User: The target is the TsaA-like domain of Pyrococcus abyssi PYRAB06630, a probable S-adenosyl-L-methionine-binding protein.

Target sequence: YRPIGIIHSPFKEPKDVPIQASAAKDIEGTVEVFPEFSEGLKDIEEFSHIILIYHFHRAKFKGLLVEPYMHEEKHGVFATRAPARPNPIGISVVRLVERKGNILRIRDVDILDGTPLLDIKPYVPEFDVREN

Starting minibinder: GYYDSPEGRAALREAKRKFDEAMRRGNASAALSEAMDILRRNGFTNREVVDAVFRFLDEFEAQ

Predicted starting complex, target first:
């Protein structure tokens, strides 16, 4: 994969990144889409929320069994969202607040500062919500 | 607000100068990162930091 941009947030170190969604609420950041890809942002403002697909660039793979919460049993990595996985790809739904050219203002950010962006998809409830 | 204090105004001037310098080099990533770091170190809230850099984007494009 090749990065298409960079995500900026107030979280400088992995330990600073919120684990629970409630701790990420209203936290703002930015997405820079590199100029060569900026045409792909046409009409992105029509969506209130977007899905960011990104690289956990500081994660180190340590095996297929992980302990996602301190003092818990290990789980298979694919039953978790832990960054340390064979292909360290992250996914987050964020609110799109504003666009200036190839720079997006986003909210509800739970992503490390300087994270390489791999892709953007619109969040569409009809496709993305599944109830039990 | 904090934008109006002498300390806040000085931080905004420094952050904007660094922002513009990096943008002129064609490096928006550095512009955002460096300006945000300056503002955060000077006590700006996360909302204020993002507000400021979006204003810097507007001002840079108007030049």

Advisor: All structures and outcomes here are computed predictions, assessed at the interface, rather than measurements.

User: Binder Asn46 touches target Pro10 and hydrogen-bonds to the Glu28 backbone, while binder Asp51 salt-bridges target Arg105. Would Asn46 to Tyr with Asp51 to Trp raise or lower binding?

Advisor: Lower it greatly, the predictions say, and no reliable binding arrangement emerges. Bulky rings may disrupt both polar contacts, though their effects cannot be separated. The starting design remains the baseline.

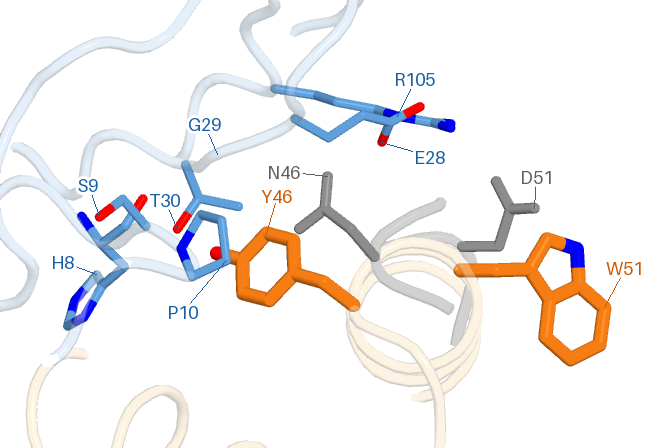
Asn46 to Tyr and Asp51 to Trp, with old side chains gray, new ones orange, and target residues including Pro10, Glu28 and Arg105 blue. Only one of the repeated predictions is pictured each time, with dashes for its possible hydrogen bonds; the description keeps to bonds found in a majority of the models.

User: Binder Ser29 makes a backbone hydrogen bond to target Glu32, and Phe54 rests against target Glu98, Lys100, Ile103 and Arg105. How would you categorise Ser29 to His with Phe54 to Asp?

Advisor: Strongly affinity-reducing, as modelled, with the binder's placement uncertain. Swapping a well-packed ring for a negative charge near target Glu98 plausibly contributes.

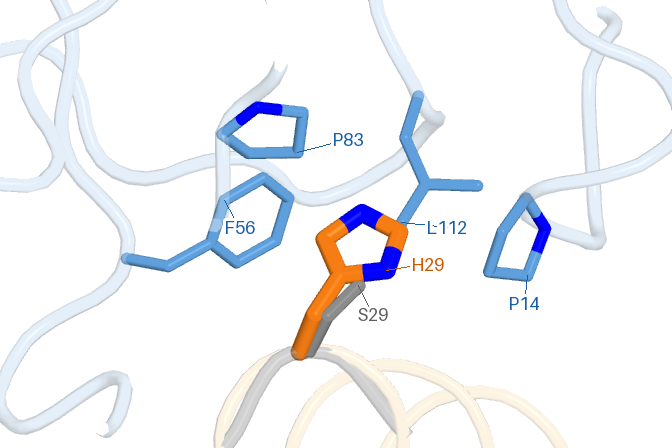
Ser29 to His, with the old binder overlaid on the new pose, near target Pro14, Phe56, Pro83 and Leu112.

User: Binder Leu32 touches target His8 and Ile103, and Asp58 pairs with target Lys100. Does Leu32 to Asp with Asp58 to Tyr weaken or strengthen binding?

Advisor: It sharply weakens predicted binding and leaves no dependable pose. Giving up both hydrophobic packing and a salt bridge could explain that.

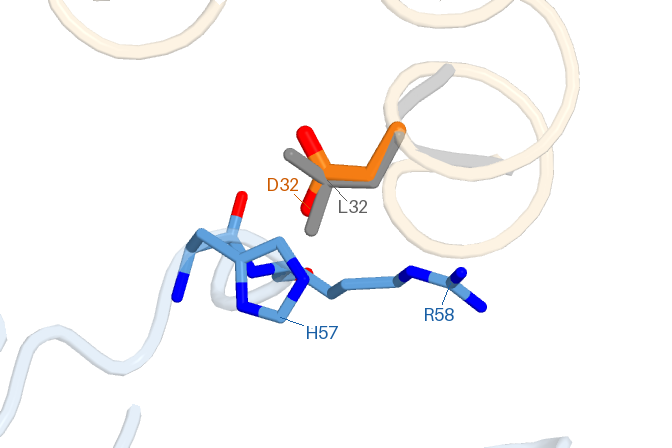
Leu32 to Asp, binders overlaid, near target His57 and Arg58.

User: Binder Ser33 only grazes target His8. Would Ser33 to Thr raise or lower binding when combined with Asp58 to Gln at the bridge to target Lys100?

Advisor: Lower it, by prediction. Thr33 still just brushes His8, while Gln58 touches Lys100 without pairing charges. The missing bridge is a likely cause, though binder Ala28 and Leu32 also lose some packing.

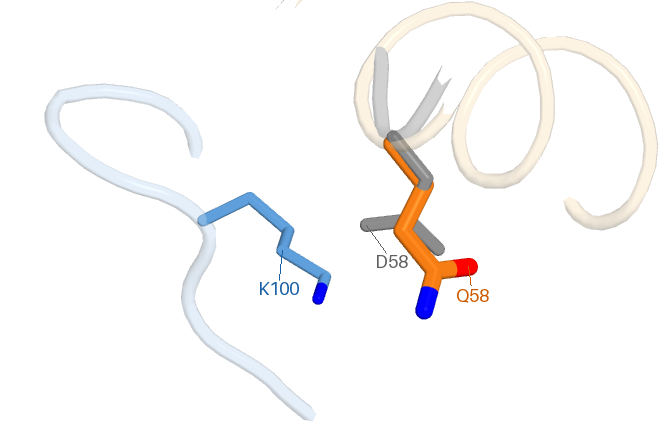
Asp58 to Gln beside target Lys100.

User: Binder Met36 lies against target His8 and Thr30. Which category fits Met36 to Leu?

Advisor: Affinity-reducing, as computed. Leu36 keeps His8 but loses Thr30, and binder Ala28 and Leu32 again shed contacts. The shorter, branched side chain probably lacks methionine's reach.

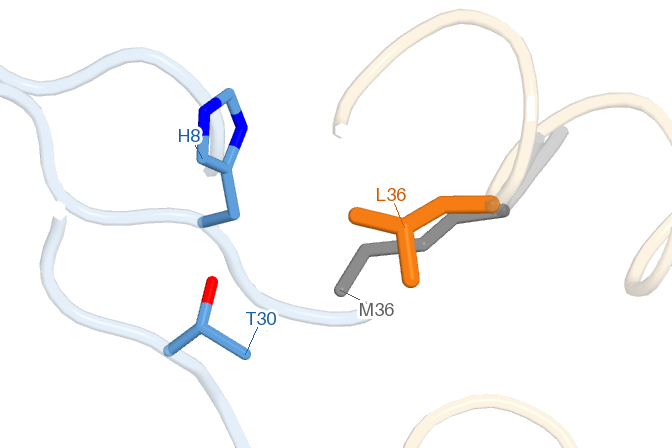
Met36 to Leu beside target His8 and Thr30.

User: Binder Val50 sits against target Glu28 and Arg105, next to the patch that binder Phe54 covers. Does Val50 to His with Phe54 to Gln weaken or strengthen binding?

Advisor: It weakens modelled binding greatly, and the pose is unresolved. More polar side chains may pack poorly against the carbon-rich stems of these charged target residues.

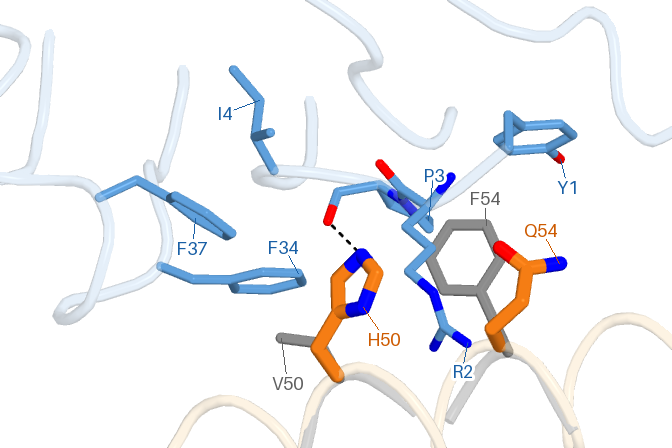
Val50 to His and Phe54 to Gln, binders overlaid, near target Tyr1, Ile4, Phe34 and Phe37.

User: Binder Arg40 hydrogen-bonds to the target's Ser9 backbone, touches Pro10 and sits near Lys12; binder Ser29 bonds to target Glu32. Would Ser29 to Arg with Arg40 to Lys raise or lower binding?

Advisor: It is expected to lower it. The placement is too uncertain for contacts to explain why.

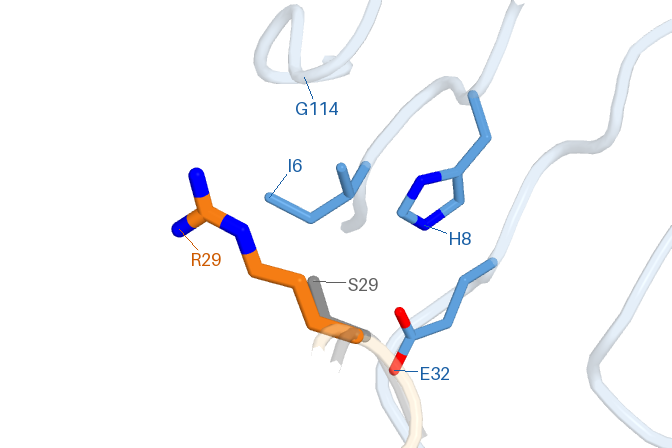
Ser29 to Arg near target Ile6, His8, Glu32 and Gly114.

User: Binder Leu57 meets target Lys100 and Ile103, and Val50 meets target Glu28 and Arg105. Categorise Val50 to Tyr with Leu57 to Met.

Advisor: Predicted to be strongly affinity-reducing, without a trustworthy pose. Tyrosine may be too large for valine's space, although Met57 could contribute.

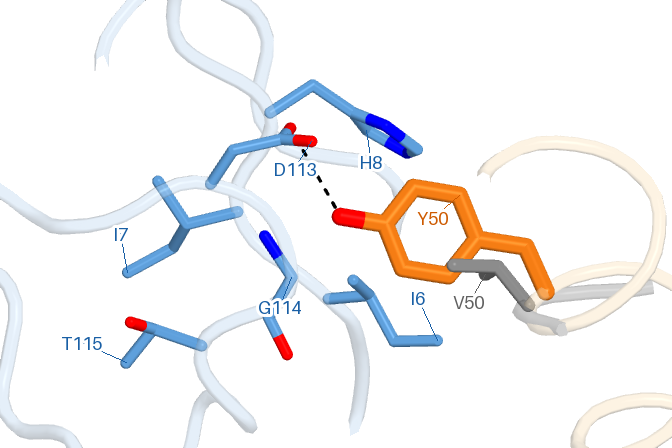
Val50 to Tyr, binders overlaid, near target Ile6, His8 and Asp113.

User: Binder Asp37 salt-bridges target Lys12, and Leu57 covers target Lys100 and Ile103. Does Asp37 to Glu with Leu57 to Lys weaken or strengthen binding?

Advisor: It weakens computed binding severely, with no clear docking position. Glu37 preserves its charge, so a positive Lys57 beside target Lys100 is the likelier problem, but neither is tested alone.

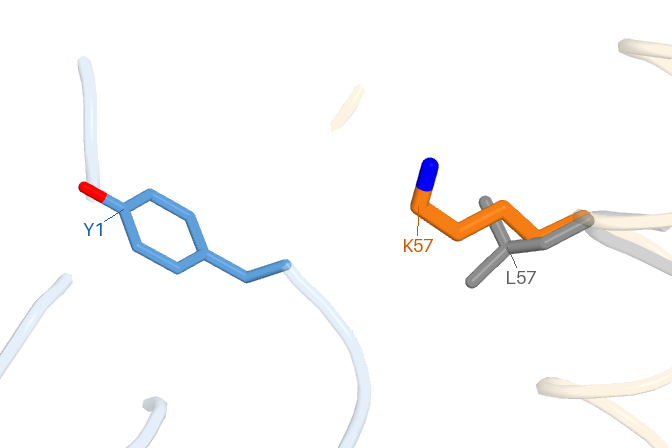
Leu57 to Lys, binders overlaid, near target Tyr1.

User: Binder Ser29 and Asp51 engage target Glu32 and Arg105, respectively. Would Ser29 to Ile with Asp51 to Trp raise or lower binding?

Advisor: A large drop is predicted, and the pose is doubtful. Both variants containing Trp51 fare badly, which suggests, without proving, that the bridge to Arg105 matters.

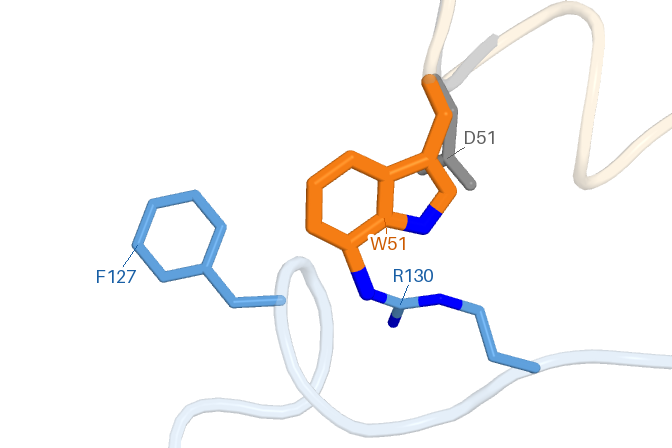
Asp51 to Trp, binders overlaid, near target Phe127 and Arg130.

User: Binder Asp37 pairs with target Lys12, and Asn46 contacts target Pro10 and Glu28. How would you class Asp37 to Trp with Asn46 to Lys?

Advisor: Strongly affinity-reducing in the model, with no settled placement. A lost salt bridge and crowding at the target backbone are both possible reasons.

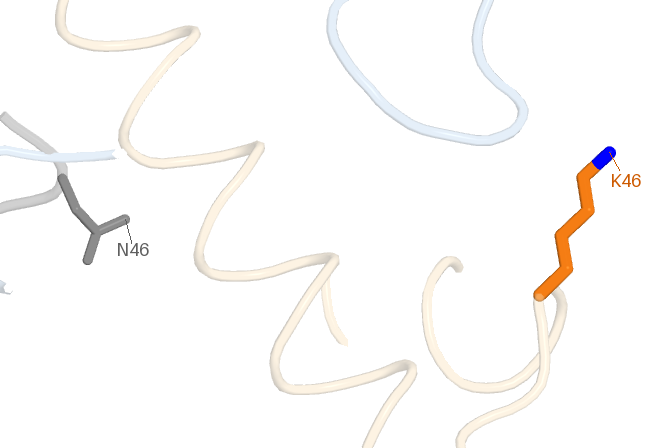
Asn46 to Lys, binders overlaid, with no target residue close enough to draw.

User: Does Asn46 to Ser alone, where the binder meets target Pro10 and the Glu28 backbone, weaken or strengthen binding?

Advisor: It strengthens predicted binding. Ser46 gives up Pro10 but keeps the backbone hydrogen bond and nestles against Glu28. Binder Val50 gains target Gly29 and Thr30, although binder Ala28 and Met36 lose some packing. The smaller residue probably lets the third helix settle closer. This variant becomes the baseline.

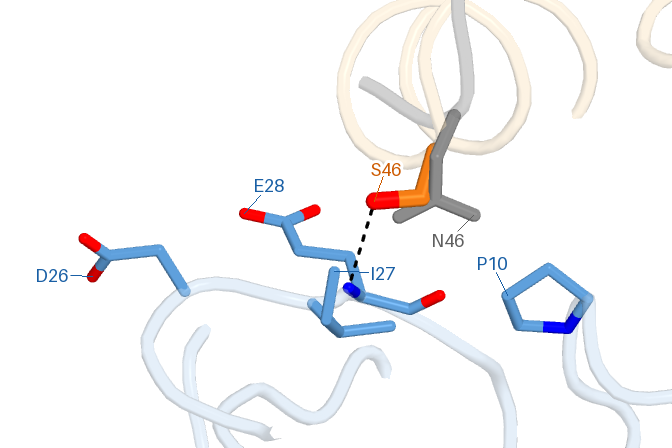
Asn46 to Ser beside target Pro10, Asp26, Ile27 and Glu28.

User: Binder Ala28 now only skims target Glu32, while Leu32 contacts target His8 and Glu32. Would Ala28 to Asn with Leu32 to Asn raise or lower binding?

Advisor: Lower it greatly, as modelled, leaving the pose uncertain. As with Asp32, a polar residue may be a poor replacement for leucine's packing, though neither case is isolated.

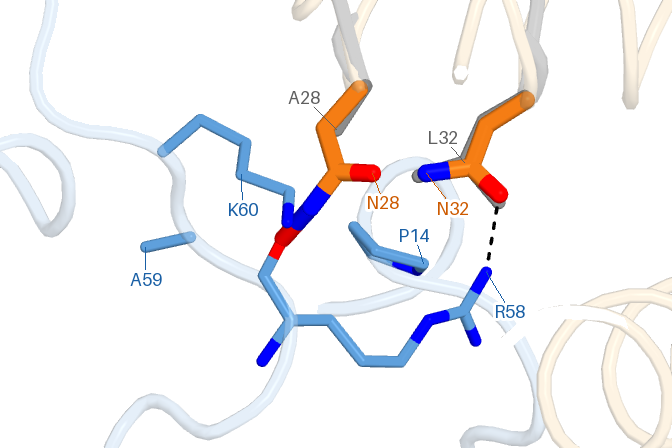
Leu32 to Asn and Ala28 to Asn, binders overlaid, near target Pro14, Arg58 and Lys60.

User: Binder Ser46 holds target Glu28, and Leu32 lies on target His8 and Glu32. Categorise Leu32 to Phe with Ser46 to Asn.

Advisor: Strongly affinity-reducing by prediction, with no reliable pose. Restoring Asn46 presumably surrenders the earlier gain, but the starting design docks with it, so the bulk of Phe32 probably unsettles the fit.

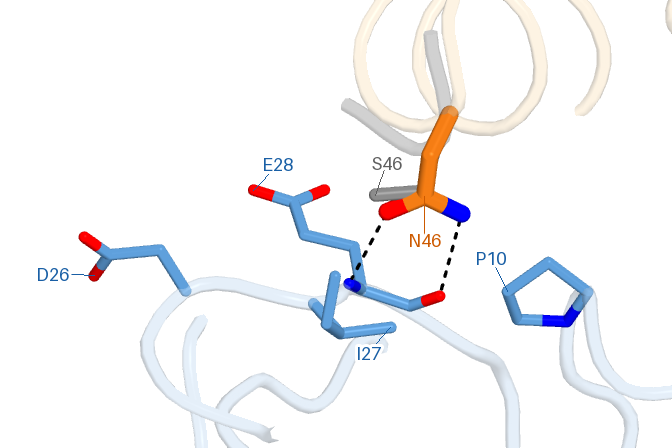
Ser46 to Asn beside target Pro10, Asp26, Ile27 and Glu28.

User: Binder Ala28 hardly reaches target Glu32. Does Ala28 to Phe weaken or strengthen binding?

Advisor: Neither; predicted binding is about steady. Phe28 lies against target Glu32 and Ile103, and binder Met36 and Arg40 add packing on target Thr30 and Ser9, respectively. The contacts do not explain why no gain follows. The baseline keeps Ala28.

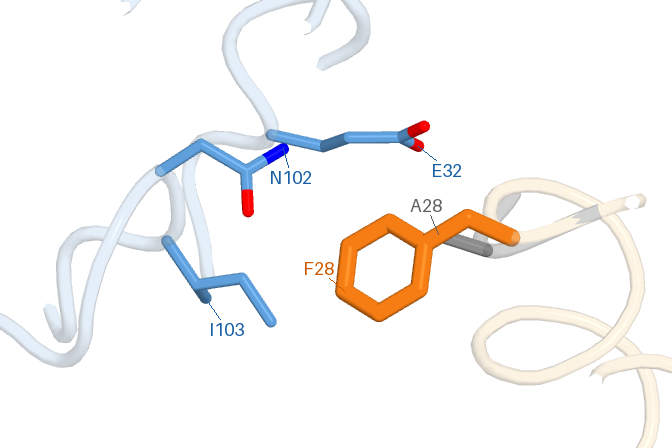
Ala28 to Phe beside target Glu32, Asn102 and Ile103.

User: Binder Gly8, in the first helix, has no consistent target contact. Would Gly8 to Ala, with Ala28 to Gln near target Glu32, raise or lower binding?

Advisor: Raise it, the predictions suggest. Gln28 hydrogen-bonds to target Asn102 and touches Ile103. Ala8 still makes no lasting contact but may stabilise its helix, so either could help. Both enter the baseline.

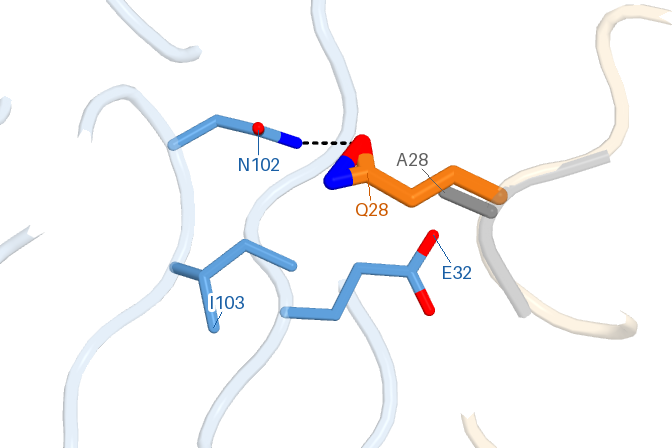
Ala28 to Gln beside target Glu32, Asn102 and Ile103.

User: Binder Asp37 bridges to target Lys12 but also sits near the target's like-charged Asp113. Which category fits Asp37 to Thr?

Advisor: Roughly affinity-neutral, as computed. Thr37 hydrogen-bonds to Lys12, while binder Arg40 and Arg47 gain salt bridges to target Asp113 and Glu28, respectively. These and the relieved repulsion may offset the lost bridge. The baseline keeps Asp37.

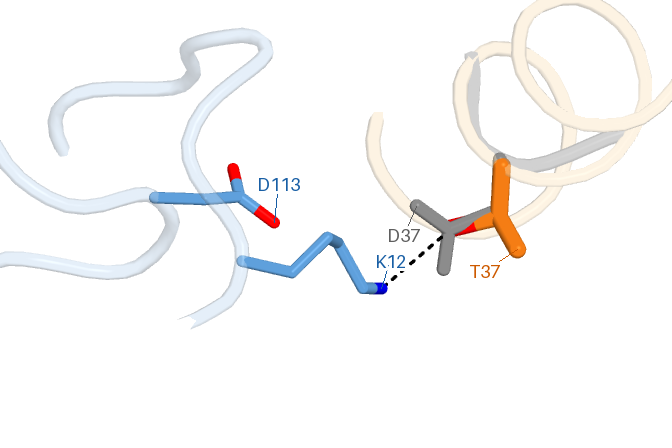
Asp37 to Thr beside target Lys12 and Asp113.

User: Binder Ser29 now bonds to target Glu32 through both backbone and side chain, and Arg40 rests on target Pro10. Does Ser29 to Thr with Arg40 to Phe weaken or strengthen binding?

Advisor: It strengthens modelled binding. Thr29 preserves those bonds and reaches target Ile6, while Phe40 covers target Ser9 and Pro10. Threonine's extra methyl and an uncharged ring against proline could each help, but their shares are unknown. Both are carried forward.

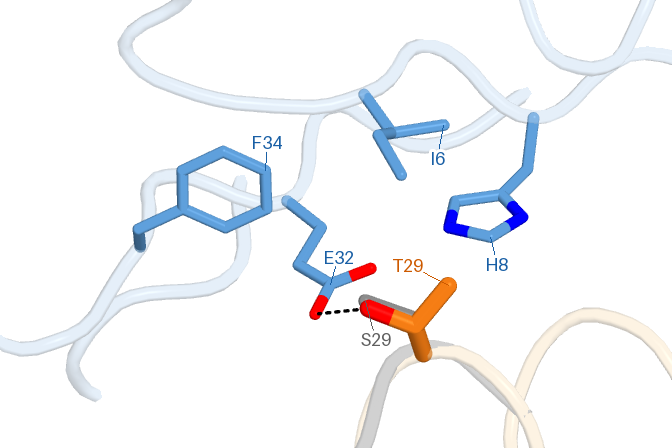
Ser29 to Thr beside target Ile6, His8, Glu32 and Phe34.

User: Which design comes out best, and what does this target want?

Advisor: The best carries Gly8 to Ala, Ala28 to Gln, Ser29 to Thr, Arg40 to Phe and Asn46 to Ser. It is predicted to bind far better than the start, with a confidently modelled interface.

Its sequence: GYYDSPEARAALREAKRKFDEAMRRGNQTAALSEAMDILFRNGFTSREVVDAVFRFLDEFEAQ

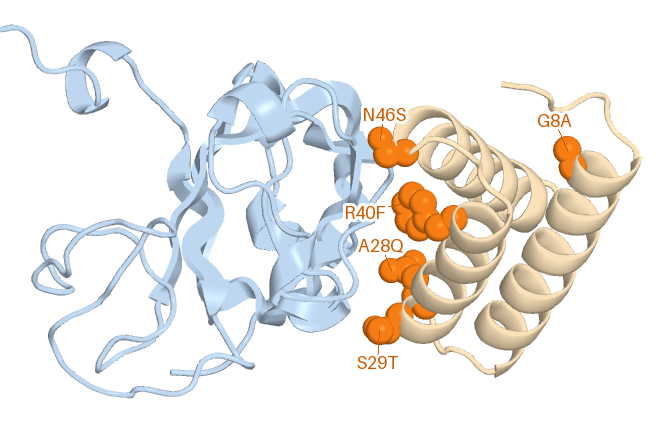
The final complex, with the target pale blue, the binder pale orange and side chains that differ from the start as orange spheres.

The predictions favor an interface carried by the binder's second and third helices. Its hydrophobic centre places Leu32 and Met36 against target His8, Val50 against target Glu28 through Thr30, and Phe54 and Leu57 against target Lys100 and Ile103. Around it, acidic Asp51 pairs with target Arg105, and Asp58 and Glu61 with target Lys100. Binder position 37 accepts either Asp or Thr opposite target Lys12.

The clearest single preference is for small, hydrogen-bonding Ser at binder position 46. Paired substitutions also support Gln28 reaching target Asn102, Thr29 holding target Glu32, and Phe40 covering the target's Pro10 loop.

The predictions disfavor shortening binder Met36 to Leu. Mostly on evidence from paired substitutions, they also argue against polar replacements at binder positions 32, 54 and 57, larger side chains at 32, 46 and 50, and removing the acids at 51 and 58.